# Fitting a helical minibinder to a DUF262 domain

A site that mixes oily and charged surfaces asks two things of a binder: to cover hydrophobic side chains, and to leave neighboring charges with a partner or access to water. The target here, a DUF262 domain-containing protein from Gammaproteobacteria, posed this problem with an aromatic helix flanked by strands and charged loops.

Target sequence: MLLEPLNPDIRSVLAQLEDEIDLDPEFQRGDVWNVKKQQLLIDTIMRNWKIPPIFLILNENTFQKEVLDGHQRLRAIQSFYYDKIKFNGELEPFDSELRKLNGMTFSQLPKEFQLRFLRFSLTFYEIRDYNESEPFELFYRLNQNAQLTSAERRNTFLDDQGVRQKS

The starting design, a 74-residue minibinder: NDALAQTLFNYARRVLRRFLNSVKNGRFSKKKLEELEYAVRLFFERFGEDYEKYEEYFDELEDLMDRIYAEIAQ

Modelled complex:
């Protein structure tokens, strides 16, 4: 299994979503973000903060890049780019520049803000040369190891203090 | 956690459905079946303590596996 890190900008990702990235490879079950949660992601992007990585799997038969994790984040980006949602400039913490954009669609934004959005760098991991269990095992371990590390830190501190551990 | 369970369920379901379609079309790989069985067992091991929360996920994965075994048996 090869795991390739990439940092494409939103402009490139939007182009790939037209014919290279399969956002909905099959029927999906899971949470659908409401407008408020989508707007929170767009605000994060406009502040030039960071968003969680997106995981893609290369389908070796179709050569499509299928989304493993990040469906709702990509949908939020598309929804804003295609004017399906408005920017919420009223989010905390207060930003006087972003407040002026409140209620605008992407097309209504001043060009400098359109470019800010399109130039935002995403973090991608592309998975290829895998067997069918490897993407599952990798993603599980990444989340399990993060949880285990947090428990290990608490246990190390609590063992020195002689306090109860959660099993 | 809910997001992890959703992601792993959606992946497992997707690859199980593709495998079922392959078997229906006369294409069978014992190696791929073993890989999928491992992924399903891992899901049940991790989320089995929260069965009531994830009951629909367990039921759908089990149904897909039953359908795969039934198709292989033909």

All structures and outcomes below were computed, and none was tested by experiment.

In the starting model, binder helix 1 ran across the target's aromatic helix (F136, F139, Y140), a strand (E66 to D69) and the loop around R29. Binder helix 2 lay along the target from N131 to Y140, and helix 3 met target R29. Each variant was made from the current lead, the best design up to that point, and compared with it.

## The contact faces of helices 1 and 2

The R18->F, K32->R, L42->N variant was predicted to bind the target worse. In the current lead, binder R18 formed a salt bridge with target E66, binder K32 grazed target E132, and binder L42 rested on target F136 and Y140. The variant could not be placed reliably. Losing a charge pair or putting a polar amide against aromatic rings could have hurt, but the effects could not be separated.

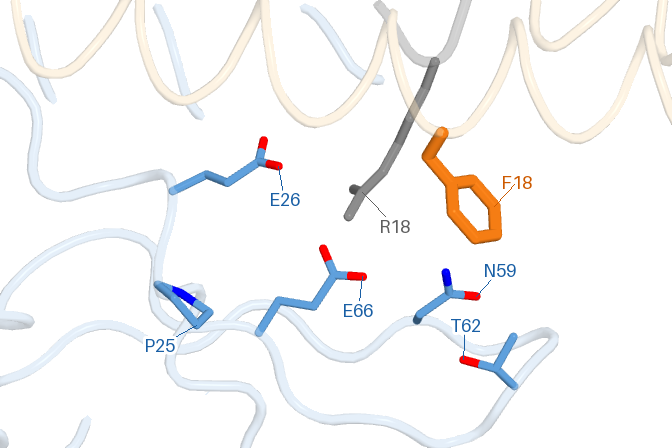
R18->F near target E26, N59 and E66, with the old side chain in gray, the new one in orange and target residues in blue. These views use one predicted model apiece and draw its polar contacts as dashes; the discussion ignores those that don't recur across predictions.

For predicted binding, combining Q6->S, L8->Y and Y11->L was harmful. Binder Q6 had met target G30 and D31, and binder L8 had covered target F136 and Y140. Binder Y11 had nestled among target I57, L68, P135 and F136 while hydrogen-bonding to the E132 backbone. No dependable pose emerged, so crowding at position 8 and a gap at position 11 remained only possibilities.

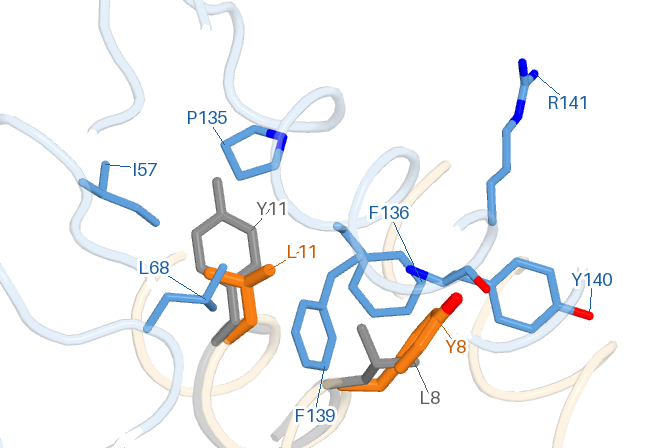
Y11->L and L8->Y laid onto the earlier pose, with target I57, L68, F136 and Y140.

E35->N likely made the binder tighter than the current lead, and it was carried forward. This helix 2 position kept its contact with target N131 but lost a hydrogen bond to the E132 backbone. The pose shifted: binder R46 gained a salt bridge with target E137, and binder A39 moved from target F136 to S133. The benefit may have come from this repositioning more than from the asparagine's own contacts.

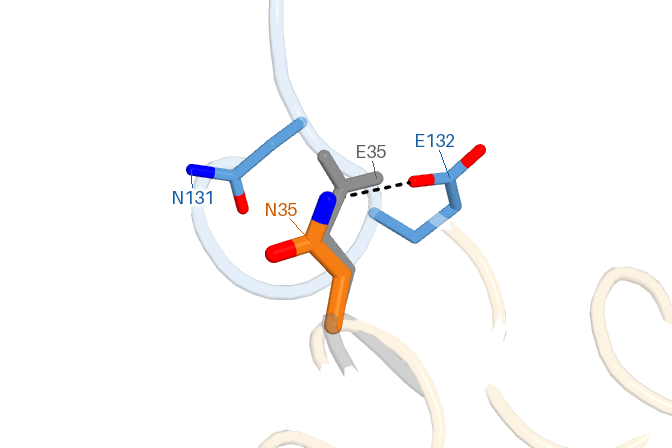
E35->N beside target N131 and E132, with the old binder laid onto the new pose.

The F9->L variant bound worse in the prediction. Both side chains lay against target R29 from helix 1, and binder R13 gained a contact with target F27, so the contacts did not explain the decline. A flat ring may suit this position better than a branched chain.

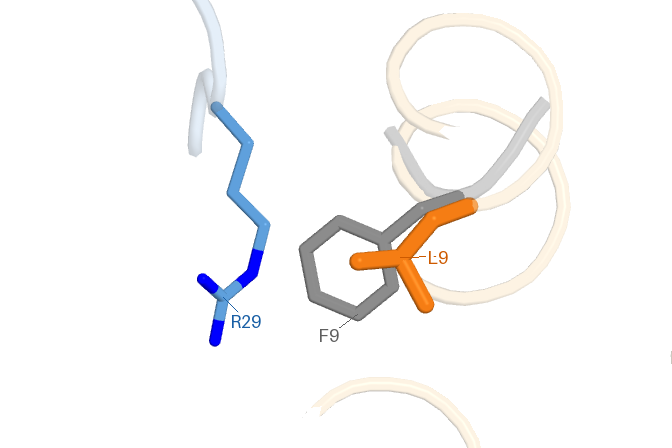
F9->L beside target R29.

## The surface around target E132 and F136

For predicted binding, A39->L was highly beneficial, and this variant became the current lead. Alanine on helix 2 had touched target S133, whereas leucine reached F136, probably burying more of that hydrophobic ring. The pose shifted again, giving binder R14 a salt bridge with target D24. The gain came even though binder F9 and E56 lost hold of target R29.

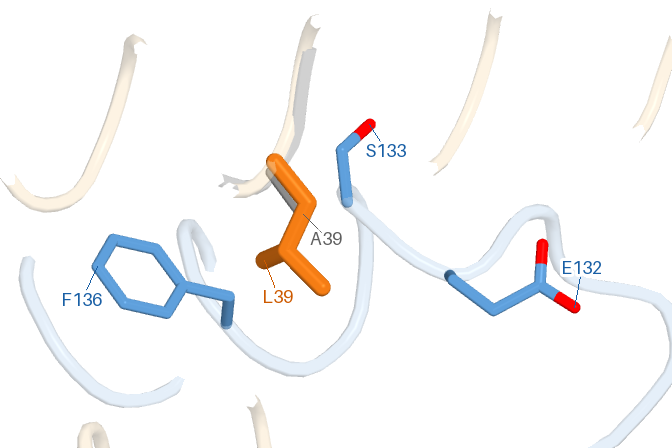
A39->L with target E132, S133 and F136, the old binder laid onto the new pose.

E45->K likely left the binder neither tighter nor looser, and it was not kept. Neither side chain at this helix 2 position made a lasting contact with the target, which may explain why reversing the charge was tolerated. Elsewhere, helix 1 traded salt bridges to target D24 and E26 for hydrogen bonds to the target backbone at F27 and R29.

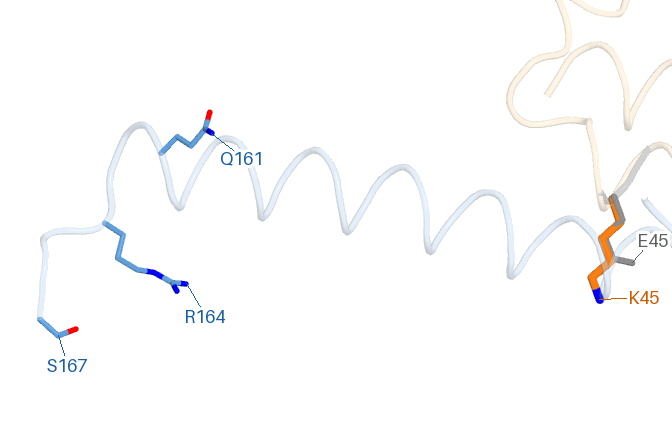
E45->K with target Q161, R164 and S167.

The V15->I variant was predicted to bind about as well, so valine stayed. Both residues leaned on target E132 from helix 1, and binder L39 now touched E132 too. An extra methylene beside a charged residue presumably buried little useful surface.

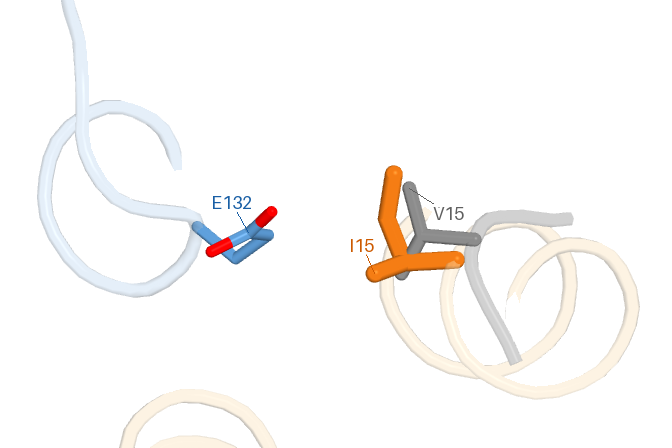
V15->I beside target E132.

Together, N35->S, L42->P and F43->L were very harmful to modelled binding. Binder position 35 still only brushed the target, and positions 42 and 43 still touched target F136. However, binder L36 lost target E132 and binder F47 lost target Y140. Proline lacks the amide hydrogen that a helical backbone uses, so distortion of helix 2 was a plausible cause, though it was not tested alone.

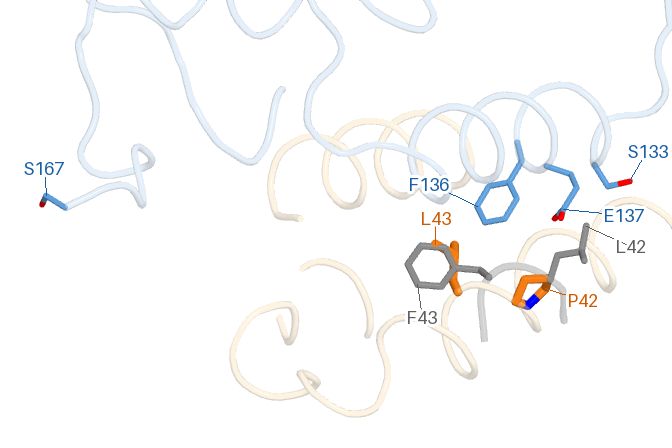
L42->P and F43->L with target S133, F136 and E137.

## The charged loop and the aromatic helix

Q6->S likely made binding neither tighter nor looser, and the current lead stood. Glutamine on helix 1 had skimmed target Q28 and D31, while serine hydrogen-bonded to the target R29 backbone. Binder F9, E56 and E60 also regained contacts with R29. Exposed polar interactions compete with water, which may be why these additions brought no net gain.

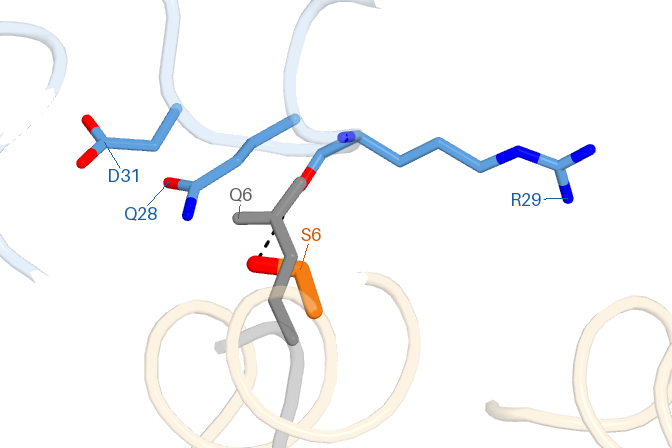
Q6->S with target Q28, R29 and D31.

The L39->G variant was predicted to bind far worse. Leucine had pressed against target F136, which glycine scarcely reached. The pose shifted, binder Y11 and V15 lost their packing against target E132, and binder R14 lost its bridge to target D24. Together with the alanine comparison, this suggested that position 39 needed hydrophobic bulk. Glycine's flexibility may also have weakened the helix.

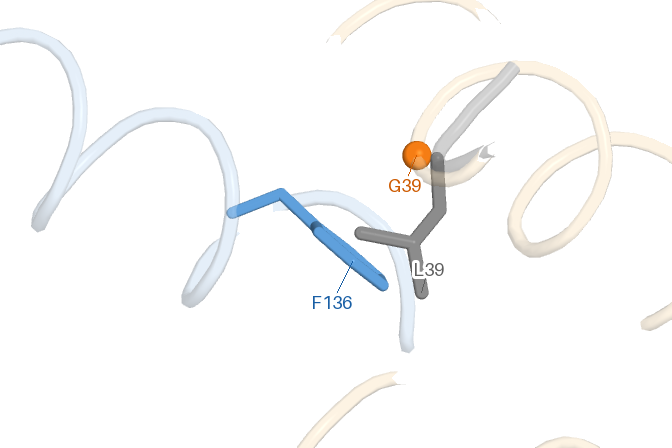
L39->G beside target F136, with the old binder laid onto the new pose.

For computed binding, the combination of A5->I, Q6->R and R46->Y was beneficial, and all three mutations entered the current lead. Binder position 5 had no persistent target contact before or after. Binder R6 replaced a glancing contact with packing on target G30 and a salt bridge to D31.

On helix 2, R46 had paired with target E137 and touched Y140, but sat near the like charge of target R141. Tyrosine removed that repulsion, lay against target F136, E137 and Y140, and hydrogen-bonded to E137. The changes at positions 6 and 46 both made chemical sense, but no mutation could be credited alone.

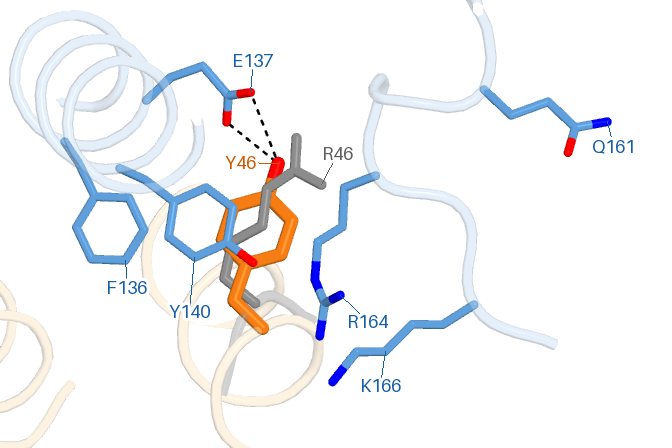
R46->Y with target F136, E137 and Y140.

F47->I likely made the binder looser than the current lead. Phenylalanine on helix 2 had reached target Y140, whereas isoleucine found no stable partner. The shorter side chain apparently could not span the gap, and new contacts from binder R6 and K32 to target D31 and E132 did not compensate.

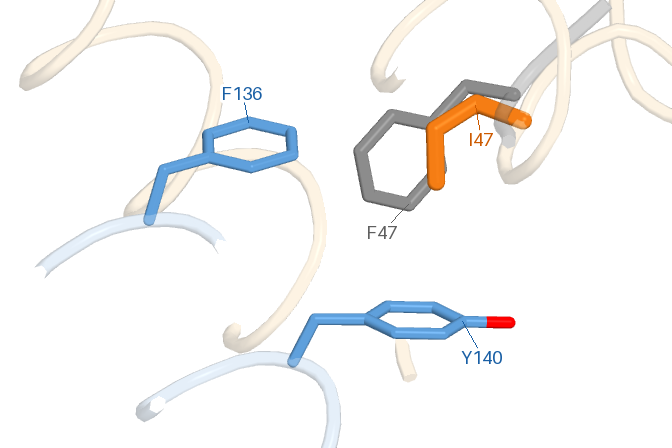
F47->I with target F136 and Y140.

## The target strand and its neighbors

The R14->I, L42->F, E60->D variant was predicted to bind far worse. Binder R14 had formed salt bridges with target D24 and E66 and a hydrogen bond to the V67 backbone, while isoleucine only touched target F27. Binder D60 lost the bridge that glutamate had made to target R29. Binder F42 spread beyond target F136 onto E137 and Y140, but the pose shifted and binder T7 left target L68 and F139. Lost charge pairs or added bulk could each have contributed.

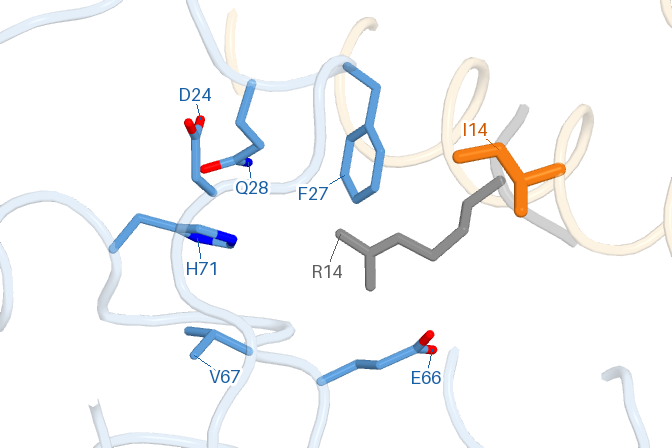
R14->I with target D24, F27, E66 and V67.

For predicted binding, L8->M was harmful. Leucine on helix 1 had contacted target F136, F139 and Y140, and methionine no longer reached F139. Since both are hydrophobic, shape was the likelier issue: branched leucine seemed to fill this space better than a slender, flexible chain.

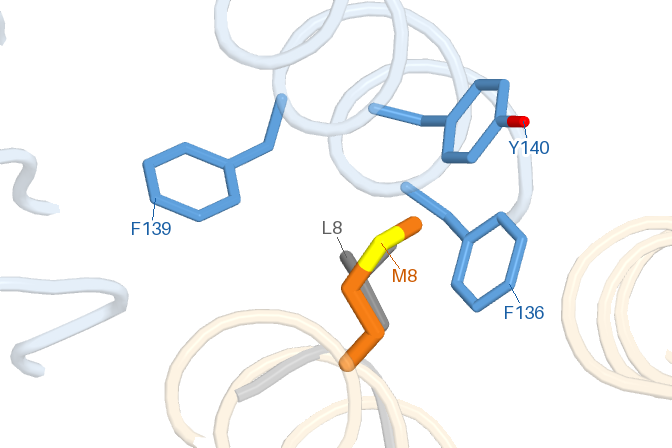
L8->M among target F136, F139 and Y140.

N35->E, a return to the starting residue, likely made the binder neither tighter nor looser, so asparagine stayed. Glutamate kept the contact with target N131 and restored the hydrogen bond to the E132 backbone. Binder Y11 and K32 gained polar contacts with target E132, while binder R14 lost its bond to target V67. Asparagine's earlier advantage apparently depended on surroundings that had since changed.

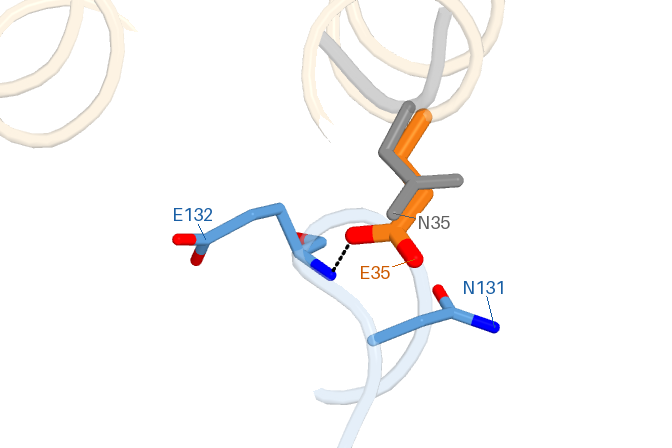
N35->E beside target N131 and E132.

The T7->Y variant bound far worse in the prediction. Threonine on helix 1 had fitted against target L68 and F139. Tyrosine kept those, added target F27 and H71, and hydrogen-bonded to the target backbone at V67 and L68. Yet binder Y11 lost target L68, and binder R14 lost target V67. The large ring probably won its contacts by displacing its neighbors.

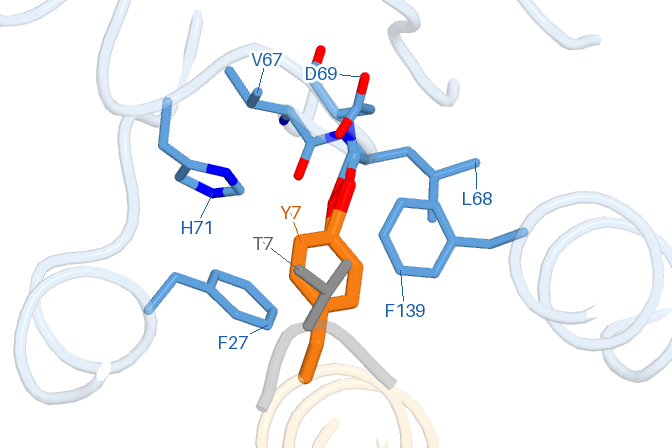
T7->Y with target F27, V67, L68, H71 and F139.

For modelled binding, Y11->H was harmful. Tyrosine had touched target I57, L68, E132, P135 and F136 and bonded to the E132 backbone. Histidine retained only target L68 and F136, and binder R14 again lost its bond to target V67. The smaller, more polar ring presumably left this pocket underfilled.

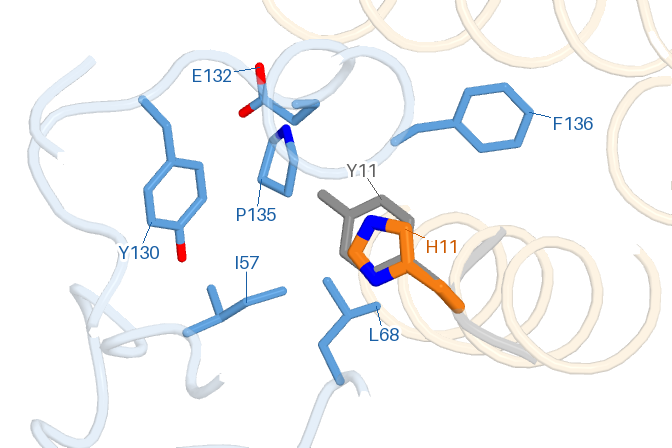
Y11->H with target I57, L68, E132, P135 and F136.

F9->Y likely left binding about the same, and it was not adopted. Phenylalanine had rested on target R29, whereas tyrosine made no consistent contact. Since leucine had kept that contact and fared worse, touching R29 did not explain these results. The ring may instead have supported the binder's own structure.

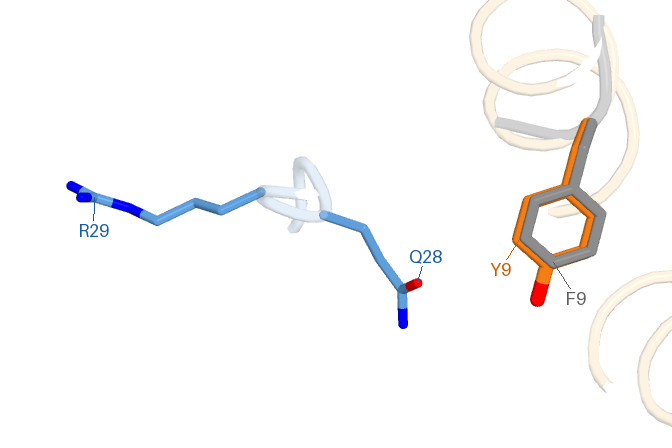
F9->Y beside target Q28 and R29.

## The whole interface

The best design carried A5->I, Q6->R, E35->N, A39->L and R46->Y. It was predicted to bind far better than the starting design, with a confidently modelled interface.

Its sequence: NDALIRTLFNYARRVLRRFLNSVKNGRFSKKKLENLEYLVRLFFEYFGEDYEKYEEYFDELEDLMDRIYAEIAQ

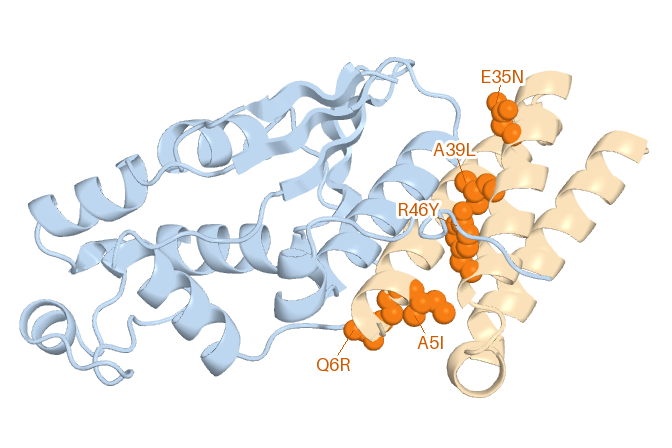
The final complex, with the target in pale blue, the binder in pale orange and side chains that differ from the start as orange spheres.

The predictions favored a close hydrophobic fit around target F136, F139 and Y140. On the binder, the clearest evidence supported leucine at 39, leucine at 8, phenylalanine at 47, a compact threonine at 7, and tyrosine at 11 reaching the target E132 backbone. Binder L4, L42, F43 and Y46 completed this surface, though their individual contributions were not isolated. Position 9 did best with an aromatic ring.

Around that core, the favored design matched charges: binder R14 and R18 with target E66, binder R14 also with target D24, binder R6 with target D31, and binder E56 and E60 with target R29. Support for these pairs came from modelled contacts and combined mutations, so it was less direct. Binder positions 15 and 45 tolerated the substitutions tried, and the preference at 35 depended on context.

The predictions argued against shrinking binder positions 11, 39 or 47, forcing a large ring into position 7 and, less certainly, putting proline in helix 2 or removing the arginines facing target E66. They favored side chains that filled the available space while leaving their neighbors' packing intact.